User: The target is an IDEAL domain-containing protein from Bacillus.

Target sequence: MRNIVEGDWVEALGEVDRRMFHISGYVVKISEGEILVKTTKGKYTAVPKHWVKNLDVTITKDELKALIDLSLDIKDEHLFRMCVRDLQALQDK

Starting nanobody, numbered sequentially along the chain: EVQLAESGGGLVEPGGSLRLSCAASGRILFITEMGWGRQAPGKQRELVATINLVGETNYVDSVKGRFTISRDNAKNTVYLQMNSLKPEDTAVYYCNAESLTSNDDSEDSWGQGTQVTVSS

Here is the predicted structure of the unmutated complex.
Amino acid sequence: MRNIVEGDWVEALGEVDRRMFHISGYVVKISEGEILVKTTKGKYTAVPKHWVKNLDVTITKDELKALIDLSLDIKDEHLFRMCVRDLQALQDK
Amino acid sequence: EVQLAESGGGLVEPGGSLRLSCAASGRILFITEMGWGRQAPGKQRELVATINLVGETNYVDSVKGRFTISRDNAKNTVYLQMNSLKPEDTAVYYCNAESLTSNDDSEDSWGQGTQVTVSS
Repeated sequence: MRNIVEGDWVEALGEVDRRMFHISGYVVKISEGEILVKTTKGKYTAVPKHWVKNLDVTITKDELKALIDLSLDIKDEHLFRMCVRDLQALQDK
Repeated sequence: EVQLAESGGGLVEPGGSLRLSCAASGRILFITEMGWGRQAPGKQRELVATINLVGETNYVDSVKGRFTISRDNAKNTVYLQMNSLKPEDTAVYYCNAESLTSNDDSEDSWGQGTQVTVSS
């Protein structure tokens, strides 16, 4: 399991009251016990740290392209630059 | 479930002020945004102010400059400071929380409402 840092793409999976929750997105801030995530729909939510699985390295080209489109729509330069960087890294392989 | 408890409503003269409070409890995980809606008699409920987890706020034009929404993350509580109240602000005010149910879906939870009446 890798340490999670700001800018990582993560998935959080957990169960509350017999409901399964599956949330994914971009790590914005790491706090005690929680990770603040910006979802692919542009919403901010906090997820418990222990629900976050080591899935950052599995983001696909198609997901990155969708996030680039989102970053342009919401004018988030930081998200844009990170997604372009990661897409270039996938294309070099 | 998210449970929302409002307080602070009442009767006030035009130009007066009120402060509404809403405490969230129960399943508060995955809340993305909290806010206030209002419903005047014979009208549909409308959201008037929202605030998200990073403190970004939105207001409808009719309350801009008069209403201020704020949030106490430690207590899962939002407040609505209503200044310069007008008779057209008379309504039942409902606390709202938006929560994710998945990456693509969300649901809204609403409180039971608190009456605000602005009258001479």

Reply: All structures and binding effects here are model predictions, not experimental measurements.

User: In the first trial, does E56Y with L100D leave binding unchanged?

Reply: No, predicted binding drops sharply. The binder's Glu56 in CDR2 only grazes target Tyr44, while Leu100 in CDR3 rests against target Ile23 and Thr45. The variant has no reliable pose. A charged aspartate plausibly suits that largely nonpolar patch poorly, though either mutation could be responsible.

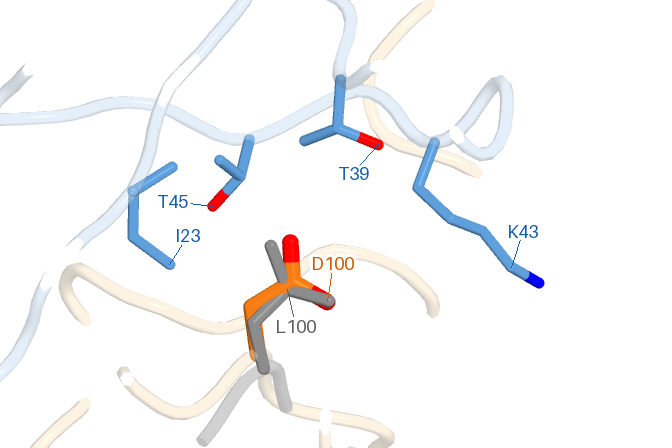
L100D, overlaid on the earlier pose, near target Ile23, Lys43 and Thr45, with the old side chain gray, the new one orange and target residues blue. Here and below, any dashes link polar atoms that lie close in one sampled model; the description keeps to bonds found in a majority of the models.

User: Does N52S sacrifice binding strength?

Reply: Yes, predicted strength falls. Asn52 in CDR2 only brushes target Tyr44, and serine makes no steady contact. However, the binder's Phe30 and Ile31 lose their backbone hydrogen bonds to target Thr45, so Asn52 may help position CDR1.

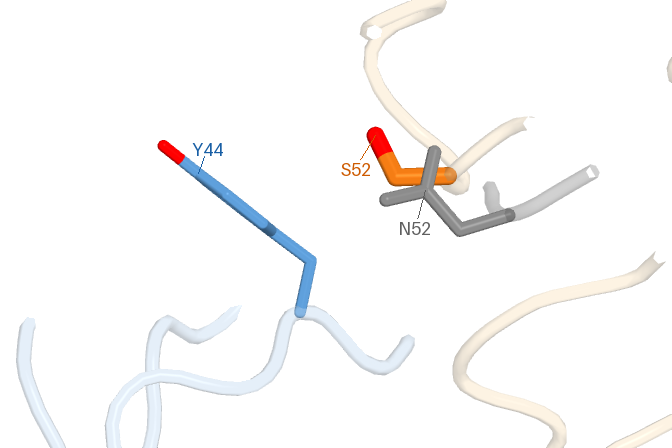
N52S beside target Tyr44.

User: Rate T101I with E107Y as positive, negative or null for affinity.

Reply: Positive, by prediction, so this becomes the working design. In CDR3, Thr101 skims target Arg19 and Phe21, whereas isoleucine packs against Arg19 and forms a backbone-to-backbone hydrogen bond with target His22. Tyr107 gives up glutamate's salt bridge to Arg19. The binder's Thr32 and Asn103 also gain hydrogen bonds, to the target's Tyr44 backbone and Thr40 respectively. A closer fit may outweigh the lost charge pair, but neither mutation can be credited alone.

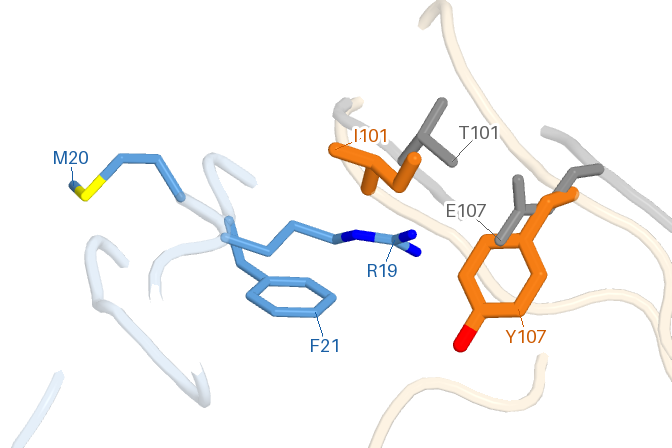
T101I and E107Y near target Arg19, Met20 and Phe21.

User: Does the L29I and L100N variant bind less well than the working design?

Reply: Yes, it is predicted to bind less well. In CDR1, Leu29 lies against target Glu34, Ala46 and Pro48, while isoleucine meets Pro48 and Trp51. Asn100 loses leucine's packing on target Ile23 and Thr45, perhaps being too polar, and CDR1's backbone bonds to Thr45 disappear.

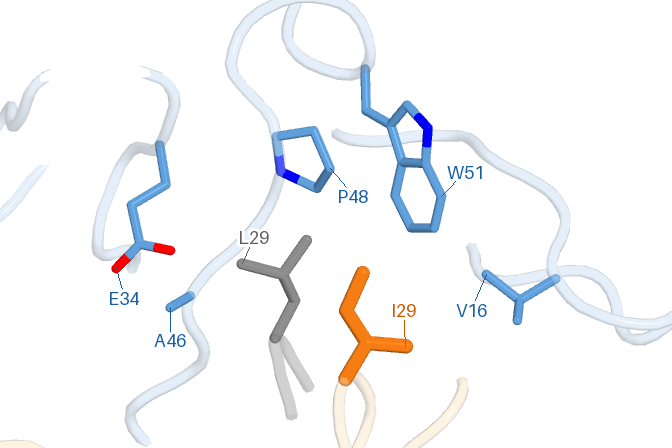
L29I among target Glu34, Ala46, Pro48 and Trp51.

User: Would R27P with E56D hurt how this binder sticks?

Reply: No, likely no real effect in the model, and the working design stays. Proline in CDR1 keeps Arg27's contact with target Val16 and removes a positive charge near target Arg19. Asp56 loses only a glancing touch on target Tyr44. Neither original side chain appears essential.

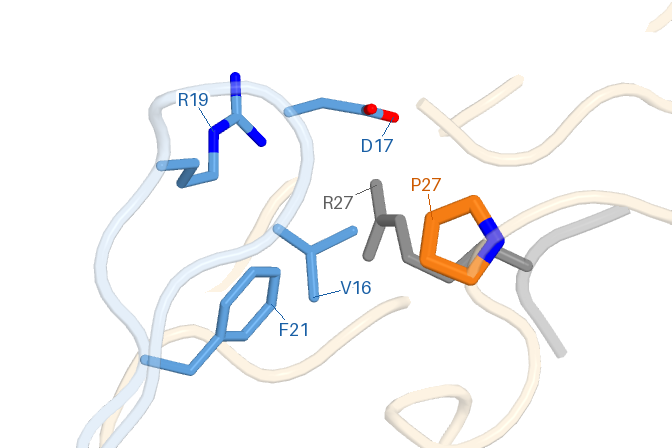
R27P near target Val16, Asp17, Arg19 and Phe21.

User: Does T32K with V54A disrupt association with the target?

Reply: Yes, predicted association is severely disrupted. The binder's Thr32 hydrogen-bonds to the backbone of target Tyr44, and Val54 in CDR2 packs against the same residue. The variant yields no trustworthy pose. Lysine might be repelled by target Lys43, and alanine offers less packing surface, but their effects cannot be separated.

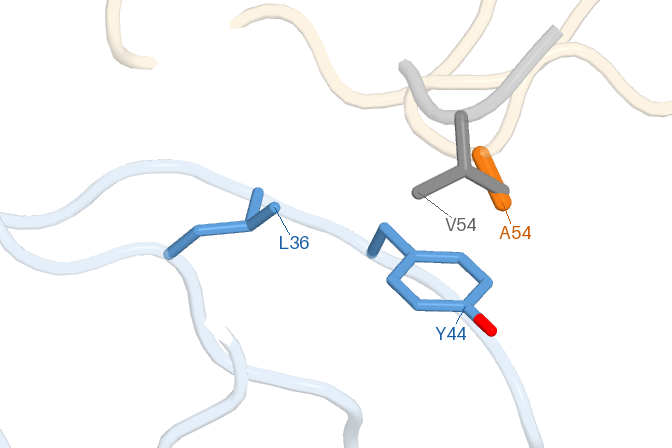
V54A, overlaid on the earlier pose, near target Leu36 and Tyr44.

User: Does F30I with Y107F leave binding unchanged?

Reply: Yes, predicted binding is about the same, so neither is kept. Ile30 retains phenylalanine's contacts with target Phe21 and Trp51 and its backbone bond to Thr45, but misses Val47 and Pro48. Phe107 packs against target Arg19 and Phe21, where tyrosine only grazes Arg19. Gains and losses may cancel.

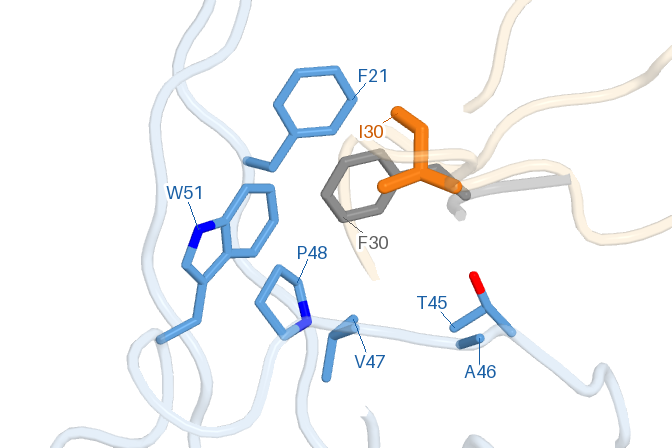
F30I among target Phe21, Val47, Pro48 and Trp51.

User: Do L100Q and N103L sacrifice binding strength?

Reply: Yes, strength is predicted to decline. Gln100 still touches target Ile23 but loses Thr45. In CDR3, Asn103 hydrogen-bonds to target Ser24 and Thr40, which leucine's side chain cannot do, and Leu103 leans on target Lys41 instead. Both swaps plausibly mismatch the local polarity.

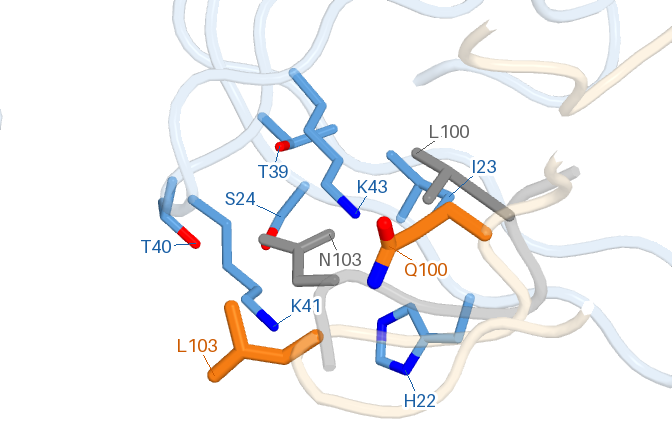
L100Q and N103L near target Ile23, Ser24, Thr40 and Lys41.

User: Rate L29F with F30L as positive, negative or null for affinity.

Reply: Positive in the predictions, and both enter the working design. Phe29 keeps target Pro48 and trades Glu34 and Ala46 for Val16 and Trp51. Leu30 keeps target Phe21, Val47 and Trp51, exchanging Pro48 for Ile23. Moving the ring along the loop may fit this hydrophobic surface better.

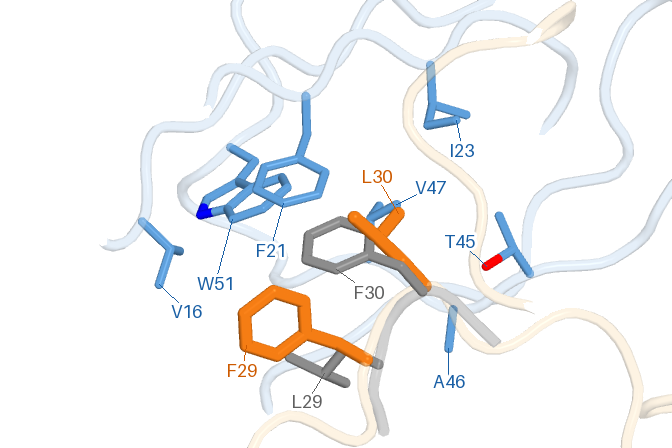
L29F and F30L near target Val16, Phe21, Ile23, Val47 and Trp51.

User: Does the T32S variant bind less well than the working design?

Reply: No, it is expected to bind about as well, and Thr32 stays. Serine loses the hydrogen bond to the target's Tyr44 backbone and only skims Lys43, Tyr44 and Thr45. That bond therefore seems dispensable.

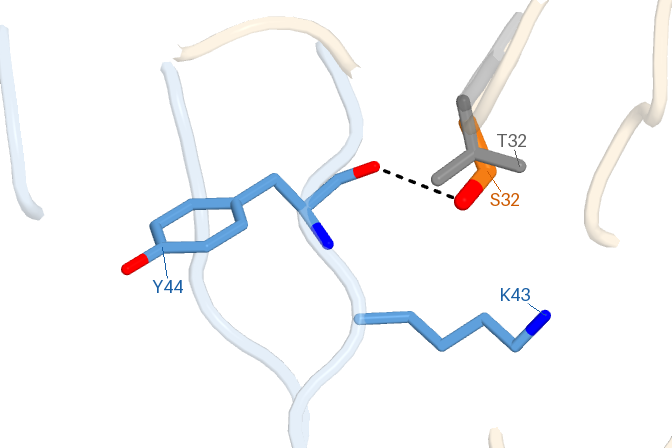
T32S beside target Lys43 and Tyr44.

User: Would F29Y with L100N hurt how this binder sticks?

Reply: Yes, it is predicted to hurt badly. Tyr29 keeps target Val16 but loses Pro48 and Trp51. Asn100 still meets target Ile23, and swaps packing on Lys43 and Thr45 for a hydrogen bond to Thr45. The binder's Leu30 and Ile31 lose their backbone bonds to Thr45. Added polarity at either position could be the cause.

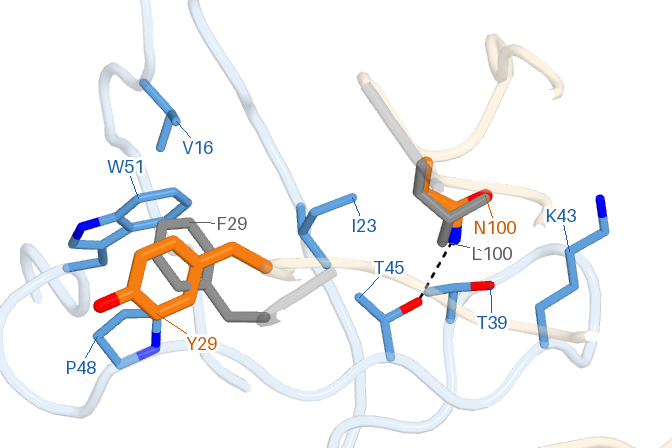
F29Y and L100N near target Val16, Ile23, Thr45, Pro48 and Trp51.

User: Does L30M disrupt association with the target?

Reply: No, predicted association is promoted, and Met30 joins the working design. It loses leucine's contact with target Val47, which the binder's Phe29 picks up, but keeps Phe21, Ile23, Trp51 and the bond to Thr45. It also adds a backbone-to-backbone hydrogen bond with target Ala46. The flexible, unbranched side chain may let CDR1 settle closer to the target strand.

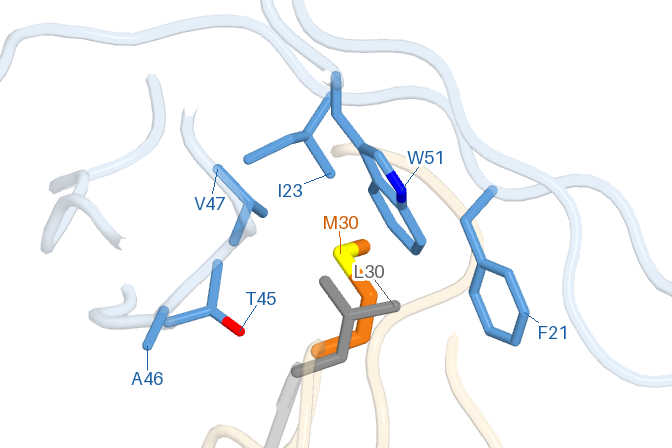
L30M among target Phe21, Ile23, Thr45, Ala46 and Trp51.

User: Does I31L leave binding unchanged?

Reply: No, predicted binding goes down. Both residues make the same backbone bond to target Thr45, so their own contacts do not explain it. The binder's Arg27 moves from target Val16 and Phe21 to a salt bridge with Glu34, suggesting that isoleucine helps shape CDR1.

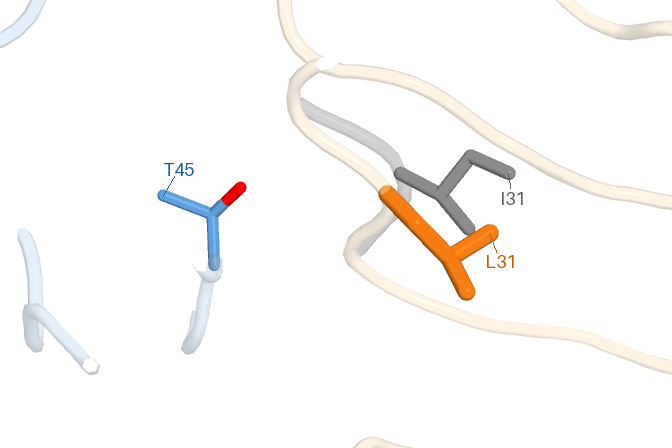
I31L beside target Thr45.

User: Do M30G and S102G sacrifice binding strength?

Reply: Yes, computed strength is reduced. Gly30 keeps the backbone bonds to target Thr45 and Ala46 but loses all of methionine's packing on Phe21, Ile23 and Trp51. CDR3 position 102 only brushes target His22 and Ile23 either way. The vacated hydrophobic patch is the likelier cause, though glycine could also loosen either loop.

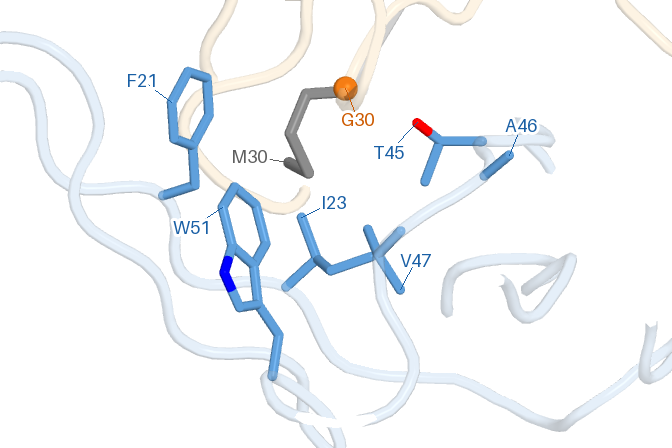
M30G near target Phe21, Ile23, Thr45, Ala46 and Trp51.

User: Rate F29H with Y107N as positive, negative or null for affinity.

Reply: Strongly negative, by prediction. In the working design, Phe29 rests on target Glu34, Val47 and Pro48, and Tyr107 now lies against target Arg19. The variant has no dependable pose. Smaller, more polar side chains probably replace that packing poorly.

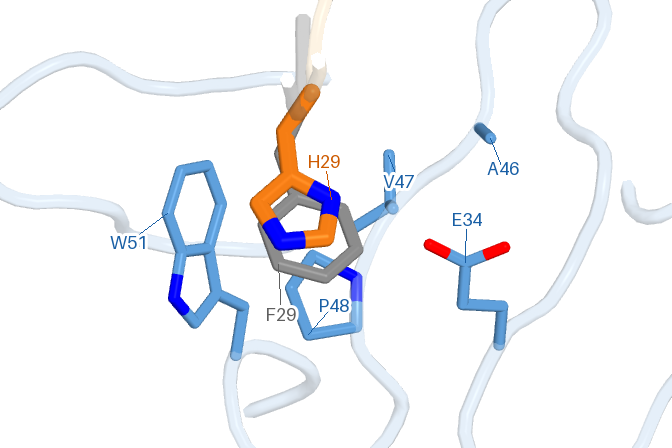
F29H near target Glu34, Val47, Pro48 and Trp51.

User: Does the E98D and N103T variant bind less well than the working design?

Reply: Yes, far less well in the model. Asp98 in CDR3 keeps the salt bridge to target Lys43. Thr103 keeps the bond to the target's Ser24 backbone, loses the one to Thr40, and gains a backbone bond with His22. The binder's Arg27 and Phe29 shift too, but these changes do not readily explain so large a drop.

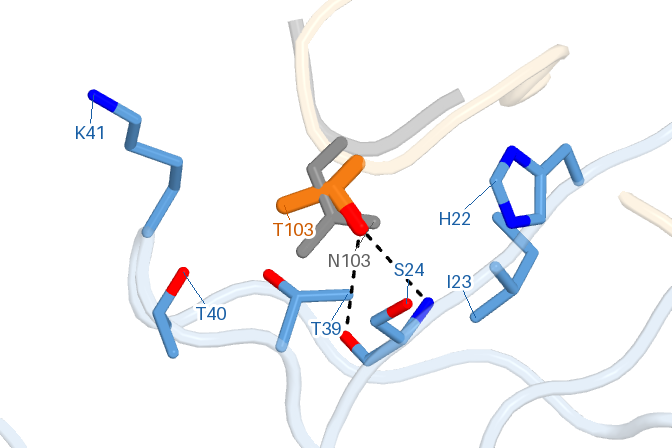
N103T near target His22, Ser24 and Thr40.

User: Which design comes out best overall?

Reply: The one carrying L29F, F30M, T101I and E107Y, which has a confidently modelled interface and is predicted to bind far better than the starting nanobody.

Final sequence: EVQLAESGGGLVEPGGSLRLSCAASGRIFMITEMGWGRQAPGKQRELVATINLVGETNYVDSVKGRFTISRDNAKNTVYLQMNSLKPEDTAVYYCNAESLISNDDSYDSWGQGTQVTVSS

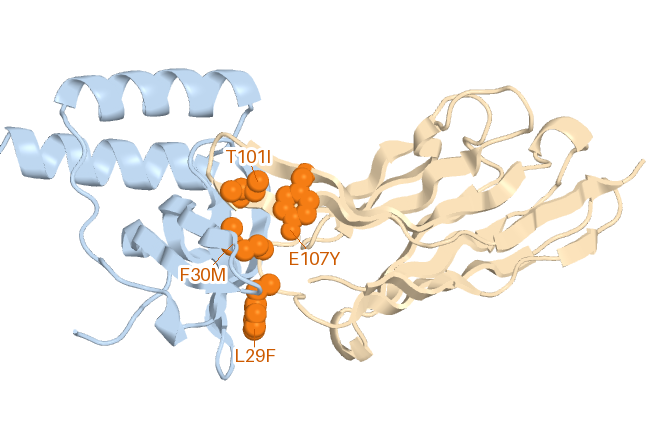
The whole final complex, with the target pale blue, the binder pale orange and side chains that differ from the start as orange spheres.

User: What does this target want from a binder?

Reply: The predictions favor hydrophobic CDR1 side chains over backbone hydrogen bonds to the target's Thr45 and Ala46. The binder's Met30 covers target Phe21, Ile23 and Trp51, Phe29 covers Val47 and Pro48, and position 31 prefers isoleucine to leucine. In CDR2, nonpolar Leu53 and Val54 pack against target Tyr44, with Asn52 apparently giving indirect support.

In CDR3, they favor Leu100 against target Thr45, Ile101 backbone-bonded to His22, an aromatic residue at 107 beside Arg19, and Asn103 hydrogen-bonding to Ser24 and Thr40. The binder's acidic Glu98 and Asp104 pair with target Lys43 and Lys41.

They disfavor polar replacements at binder positions 29 and 100, glycine at 30, and replacing Asn103, although that evidence comes from paired mutations. Changes that pull both residues 30 and 31 off target Thr45 also look best avoided.